# Designing a minibinder against PTS sugar transporter subunit IIA

Our target was PTS sugar transporter subunit IIA from Betaproteobacteria: MSLIKLFEEVEVLLDITISSKKRLFEEVGLCIEEKYGIPRSETFKALFAREKLGSTNIGHGIALPHGRLLKLKRFVGVFARLENPIQFESGDNKPVQMVFALLTPEVKQQNQHLAYLAHLAEVFSEKSTREQLLKASDKGAILQLLEQ

Our starting binder was: DGSRKIPFYAFLLREIKIENGESELAERFIRDLERIIRRAERAEEDDGDDDDDDDRRRFMRIMKRKILDYVEKEDR

Every structure and binding effect here was predicted by computation, and none was measured.

1. The mutant with F to W at position 11 underperformed the reference, our starting design, in predicted binding. On the binder's first helix, F11 had nestled among the target's T56, I58, L64, H66 and L117. Tryptophan lost T56, and nearby binder contacts loosened, suggesting that the larger ring fitted poorly.

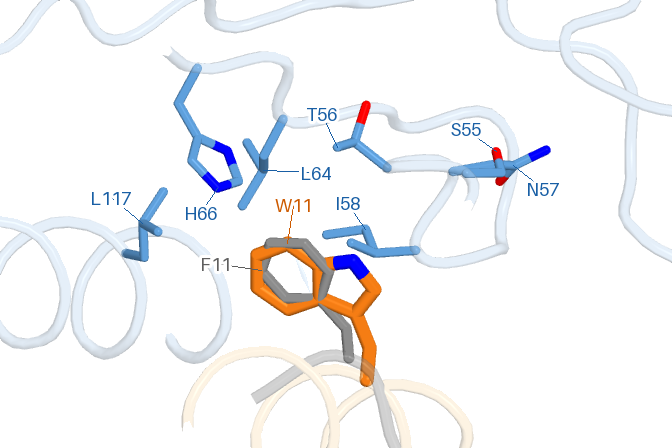
F to W at position 11 beside target T56, I58, L64, H66 and L117, with the old side chain gray, the new one orange and target residues blue. Only one of the repeated predictions is pictured each time, with dashes for its possible hydrogen bonds; the text follows the consensus of the predictions, so the two can differ.

2. With F to L at position 8 and R to H at position 14, the predicted verdict was essentially no change. Leucine kept the target's I58 and A121 but gave up H60, F124 and S125. Histidine replaced a like-charge approach to target R50 with a hydrogen bond, so a gain may have offset a loss.

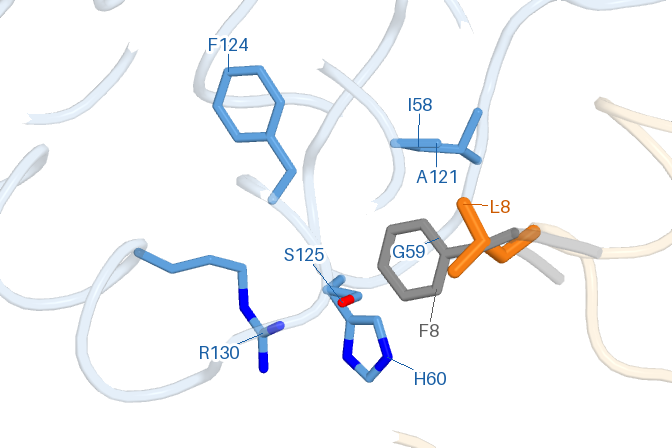
F to L at position 8, near target I58, H60, A121, F124 and S125.

3. F to M at position 8, alone, strengthened predicted binding, and this mutant became the reference. Methionine released the target's H60 and A121 but, unlike leucine, still reached F124 and S125 as well as I58. Its flexible chain may have seated the binder better, since binder D53 also gained a hydrogen bond to the backbone of target K127.

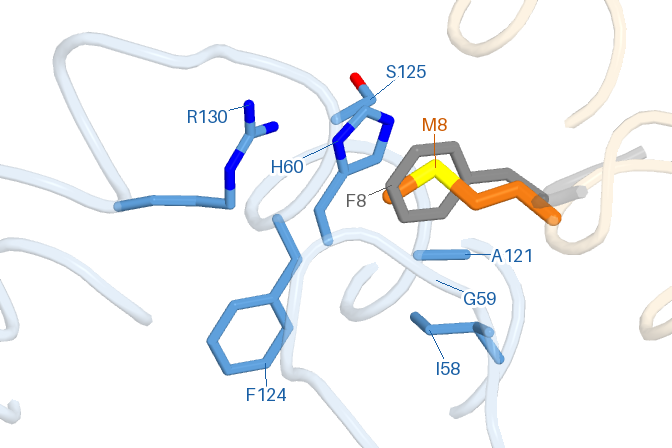
F to M at position 8, near target I58, F124 and S125.

4. Following R to V at position 4, R to K at position 57 and D to N at position 75, predicted binding was enhanced, and all three were carried forward. Position 4, in a loop, made no lasting contact either way. On the third helix, lysine kept the salt bridge to target E126 but left E122, while asparagine added a hydrogen bond to the backbone of target Q110. No mutation could be credited individually.

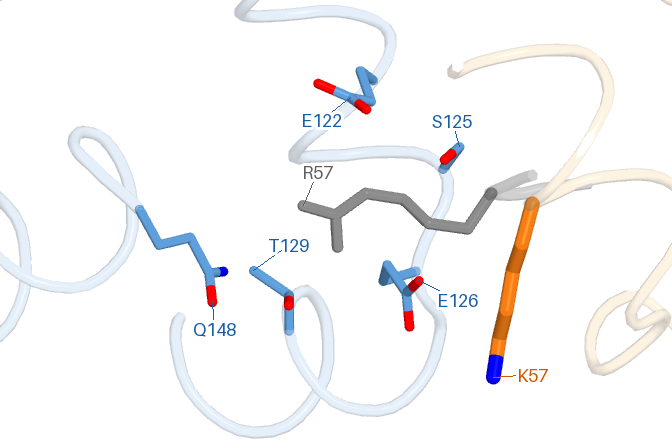
R to K at position 57, near target E122 and E126.

5. When the binder took on E to D at position 15 and I to M at position 18, its predicted engagement was severely impaired. The shorter aspartate still paired with the target's R50 and H66 but missed L117, and methionine touched only L53, leaving R50. Binder M8 also lost its backbone hydrogen bond to target I58, hinting that the first helix had been unsettled.

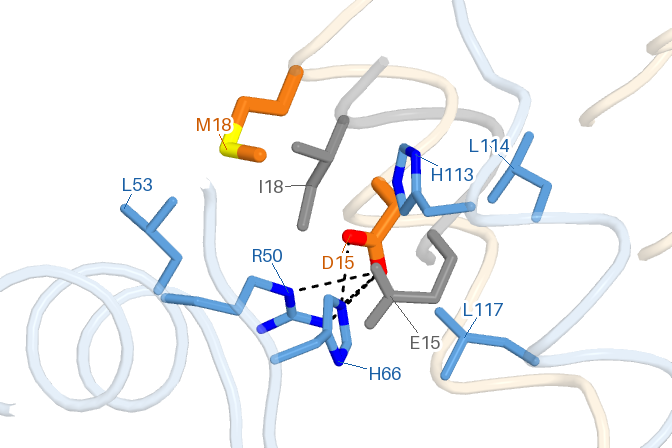
E to D at position 15 and I to M at position 18, near target R50, L53, H66 and L117.

6. The modeled complex suggested that K to R at position 57 with N to L at position 75 left binding about the same. Either basic residue bridged to target E126. Leucine stayed against target Q109 without the hydrogen bond to Q110, so that bond appeared dispensable here.

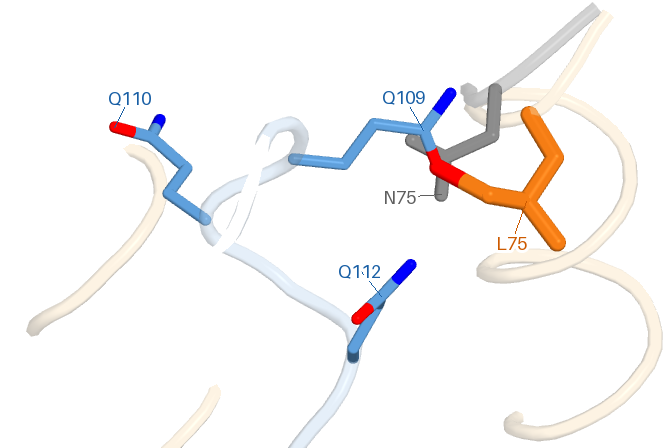
N to L at position 75, near target Q109 and Q110.

7. The mutant combining F to I at position 11, Y to H at position 70 and E to T at position 74 fell far below the reference in predicted binding. Isoleucine retained the target's T56 and I58 but lost L64, H66 and L117. Position 70 only grazed target N111 either way, and threonine gave up a hydrogen bond to it. An underfilled pocket at position 11 seemed the likeliest cause, though this was not isolated.

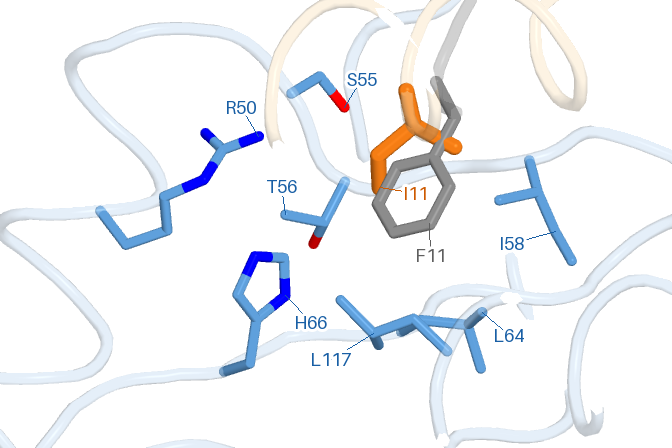
F to I at position 11, among target T56, I58, L64, H66 and L117.

8. With L to R at position 12, the predicted verdict was a large impairment. Leucine had rested on the target's A118 and A121, small nonpolar residues that offer a charge no partner. The binder shifted, placing arginine by target R50 and L53 and breaking the hold of binder P7 on target I58 and G59. The original patch probably could not accommodate a long, charged side chain.

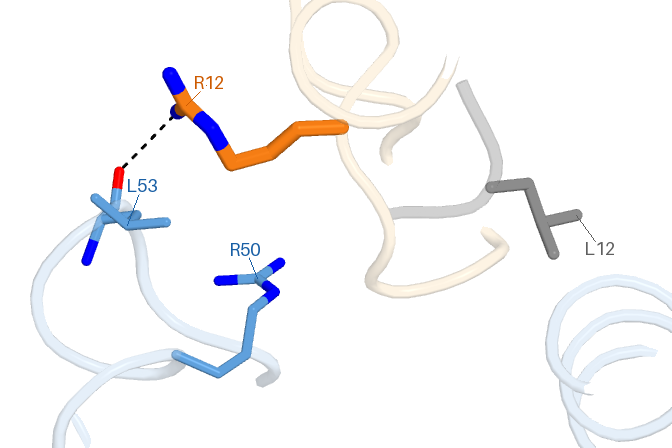
L to R at position 12, near target R50 and L53, with the old binder laid onto the new pose.

9. R to E at position 14, K to E at position 64 and L to F at position 68 together left predicted binding roughly as it was. Binder E14 let go of the target, while E64 kept a hydrogen bond to target H119 but now faced like-charged E122, its former salt-bridge partner. Phenylalanine reached beyond target A115 to M1 and L3, perhaps compensating.

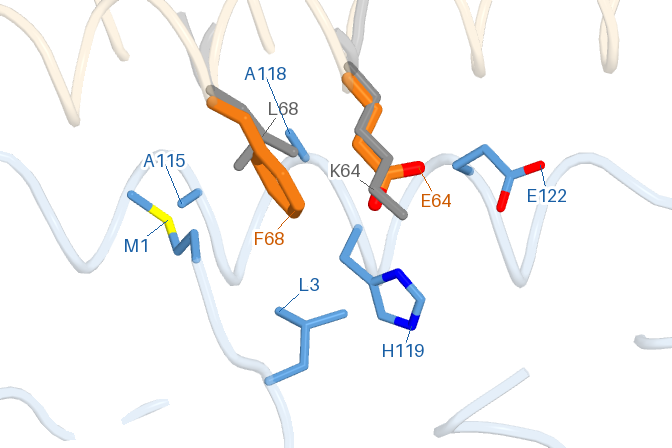
K to E at position 64 and L to F at position 68, near target M1, L3, A115, H119 and E122.

10. Following P to F at position 7 and R to L at position 14, predicted binding was sharply reduced. The mutant could not be placed reliably, so its contacts offered no explanation. Proline had sat against the target's I58 and G59, where a bulky ring might not fit. Position 14 had tolerated other residues, which cast suspicion on position 7 without settling the matter.

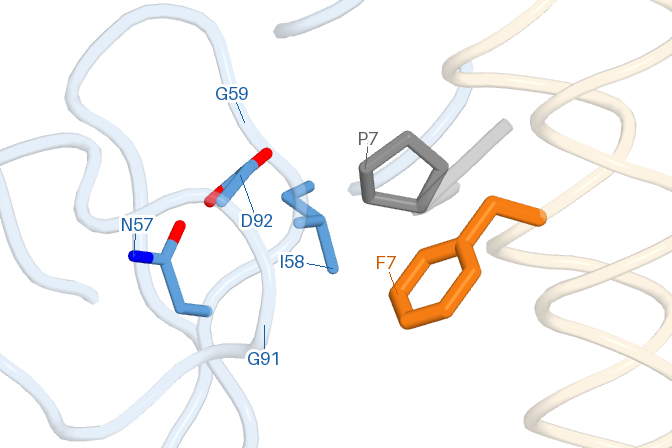
P to F at position 7, near target I58, G59, G91 and D92.

11. When the binder took on I to K at position 18 and M to I at position 60, its predicted engagement was impaired. Lysine kept contact with the target's R50 and L53 but brought a positive charge beside R50. On the third helix, the shorter, branched isoleucine retained target E122 and S125 but lost A121. Either could have been costly.

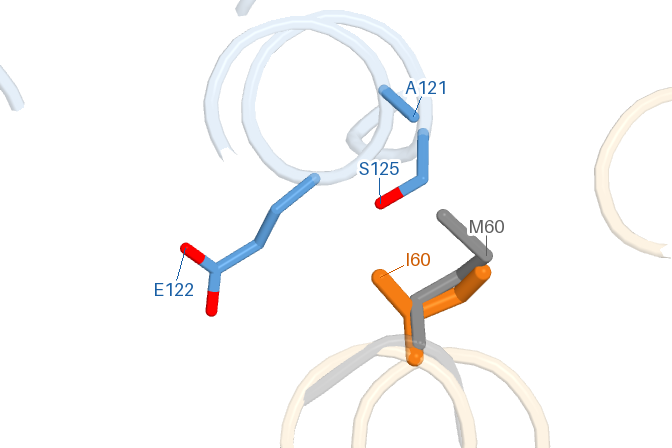
M to I at position 60, near target A121, E122 and S125.

12. The modeled complex suggested that N to K at position 20 with E to I at position 74 tightened binding, making this mutant the reference. Both old residues had hydrogen-bonded to target N111. Lysine made no persistent contact, whereas isoleucine lay against target Q110 and N111 and bonded to Q110 through its own backbone. Close packing may have suited this loop better, although the mutations were never separated.

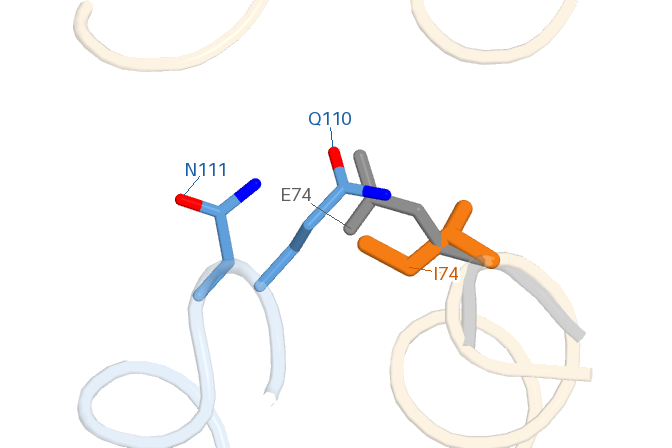
E to I at position 74, near target Q110 and N111.

13. The mutant with I to R at position 18, E to V at position 19 and M to A at position 63 trailed the reference in predicted binding. Arginine traded snug contact with the target's R50 and L53 for likely repulsion from R50. Valine kept target N111 but could not hydrogen-bond to H113 as glutamate had. Position 63 stayed out of the interface.

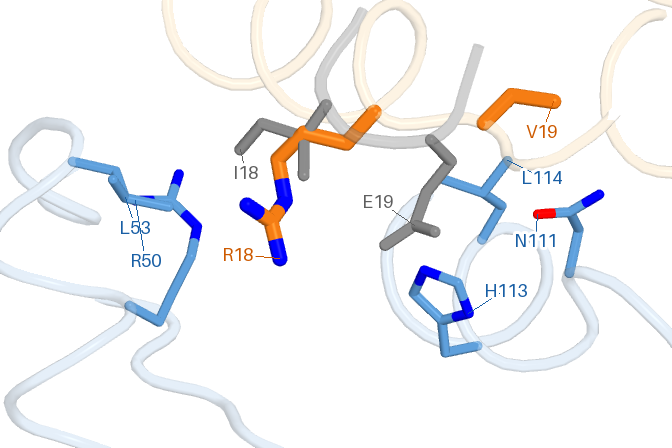
E to V at position 19 and I to R at position 18, near target R50, L53, N111 and H113.

14. With D to S at position 1 and I to V at position 16, the predicted verdict was no real change. Position 1 never held the target. The smaller valine merely brushed target L114, suggesting that isoleucine's contact there mattered little.

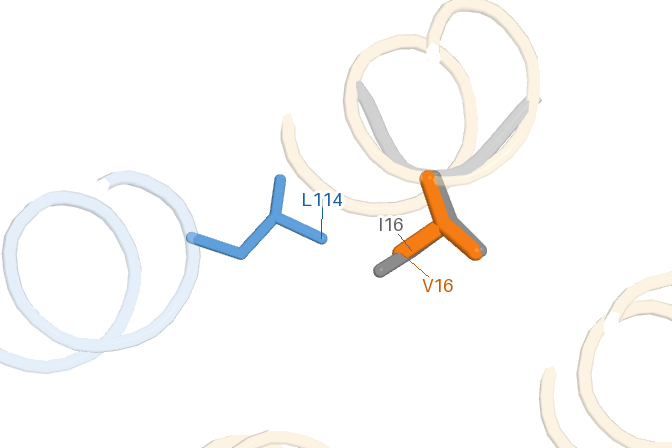
I to V at position 16, near target L114.

15. D to S at position 1, by itself, also left predicted binding about as it was. A few contacts shifted elsewhere, but neither residue engaged the target from the binder's tip.

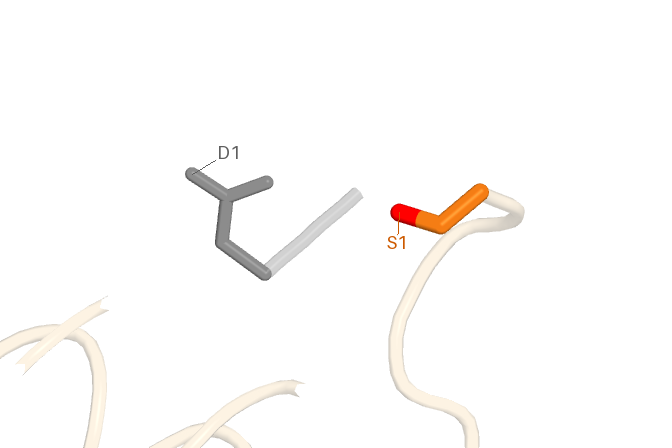
D to S at position 1, with the old binder laid onto the new pose and no target residue close enough to draw.

16. Following I to R at position 18 and R to V at position 56, predicted binding was reduced. Arginine touched target L53 but again put a like charge near R50. Valine lost the hydrogen bond to target H60, so the blame may have been shared.

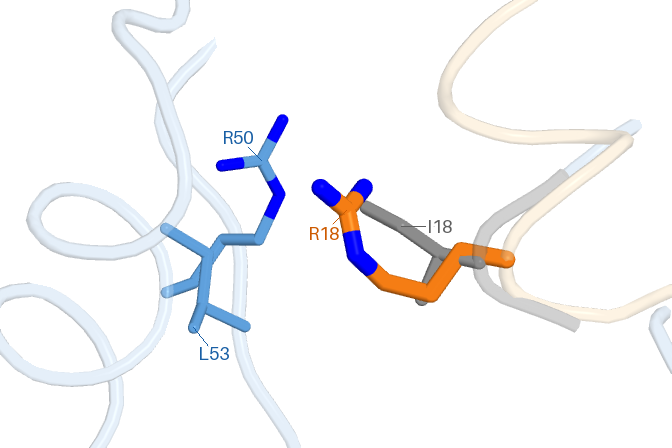
I to R at position 18, near target R50 and L53.

The best design was therefore mutant 12, predicted with a confident interface to bind far better than the start. It carried V4, M8, K20, K57, I74 and N75: DGSVKIPMYAFLLREIKIEKGESELAERFIRDLERIIRRAERAEEDDGDDDDDDDRKRFMRIMKRKILDYVEKINR

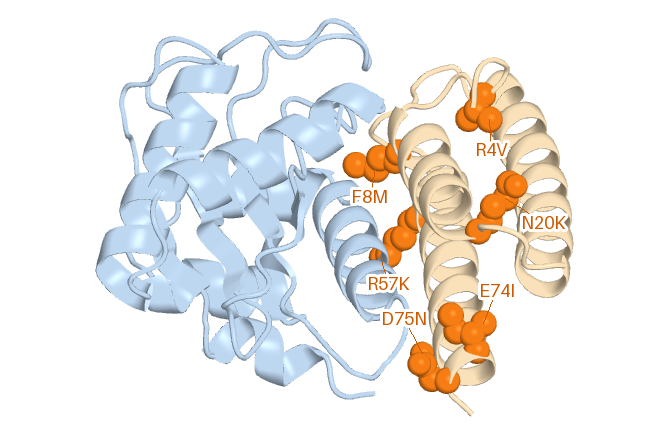
The final complex, with the target pale blue, the binder pale orange and side chains that differ from the start as orange spheres.

So what did this target want? The predictions favored a well-fitted nonpolar face on the binder's first helix: P7 against target I58 and G59, flexible M8 reaching target F124, F11 filling the pocket around target L64, and L12 over target A118 and A121. Beside these, they favored full-length glutamates at position 15, for target R50 and H66, and position 19, for target H113. Isoleucine suited position 18, where every replacement came in a poorer mutant, though never alone.

On the third helix, the favored design set M60 against target A121, R56 by target H60, a basic residue at position 57 by target E126, and I74 and N75 along the target's Q109 to N111 loop. Binder positions 1 and 16 tolerated conservative changes.

The predictions argued most directly against tryptophan at position 11 and arginine at position 12. Less certainly, they disfavored a smaller residue at position 11, bulk at position 7, a shorter acid at position 15 and positive charge at position 18.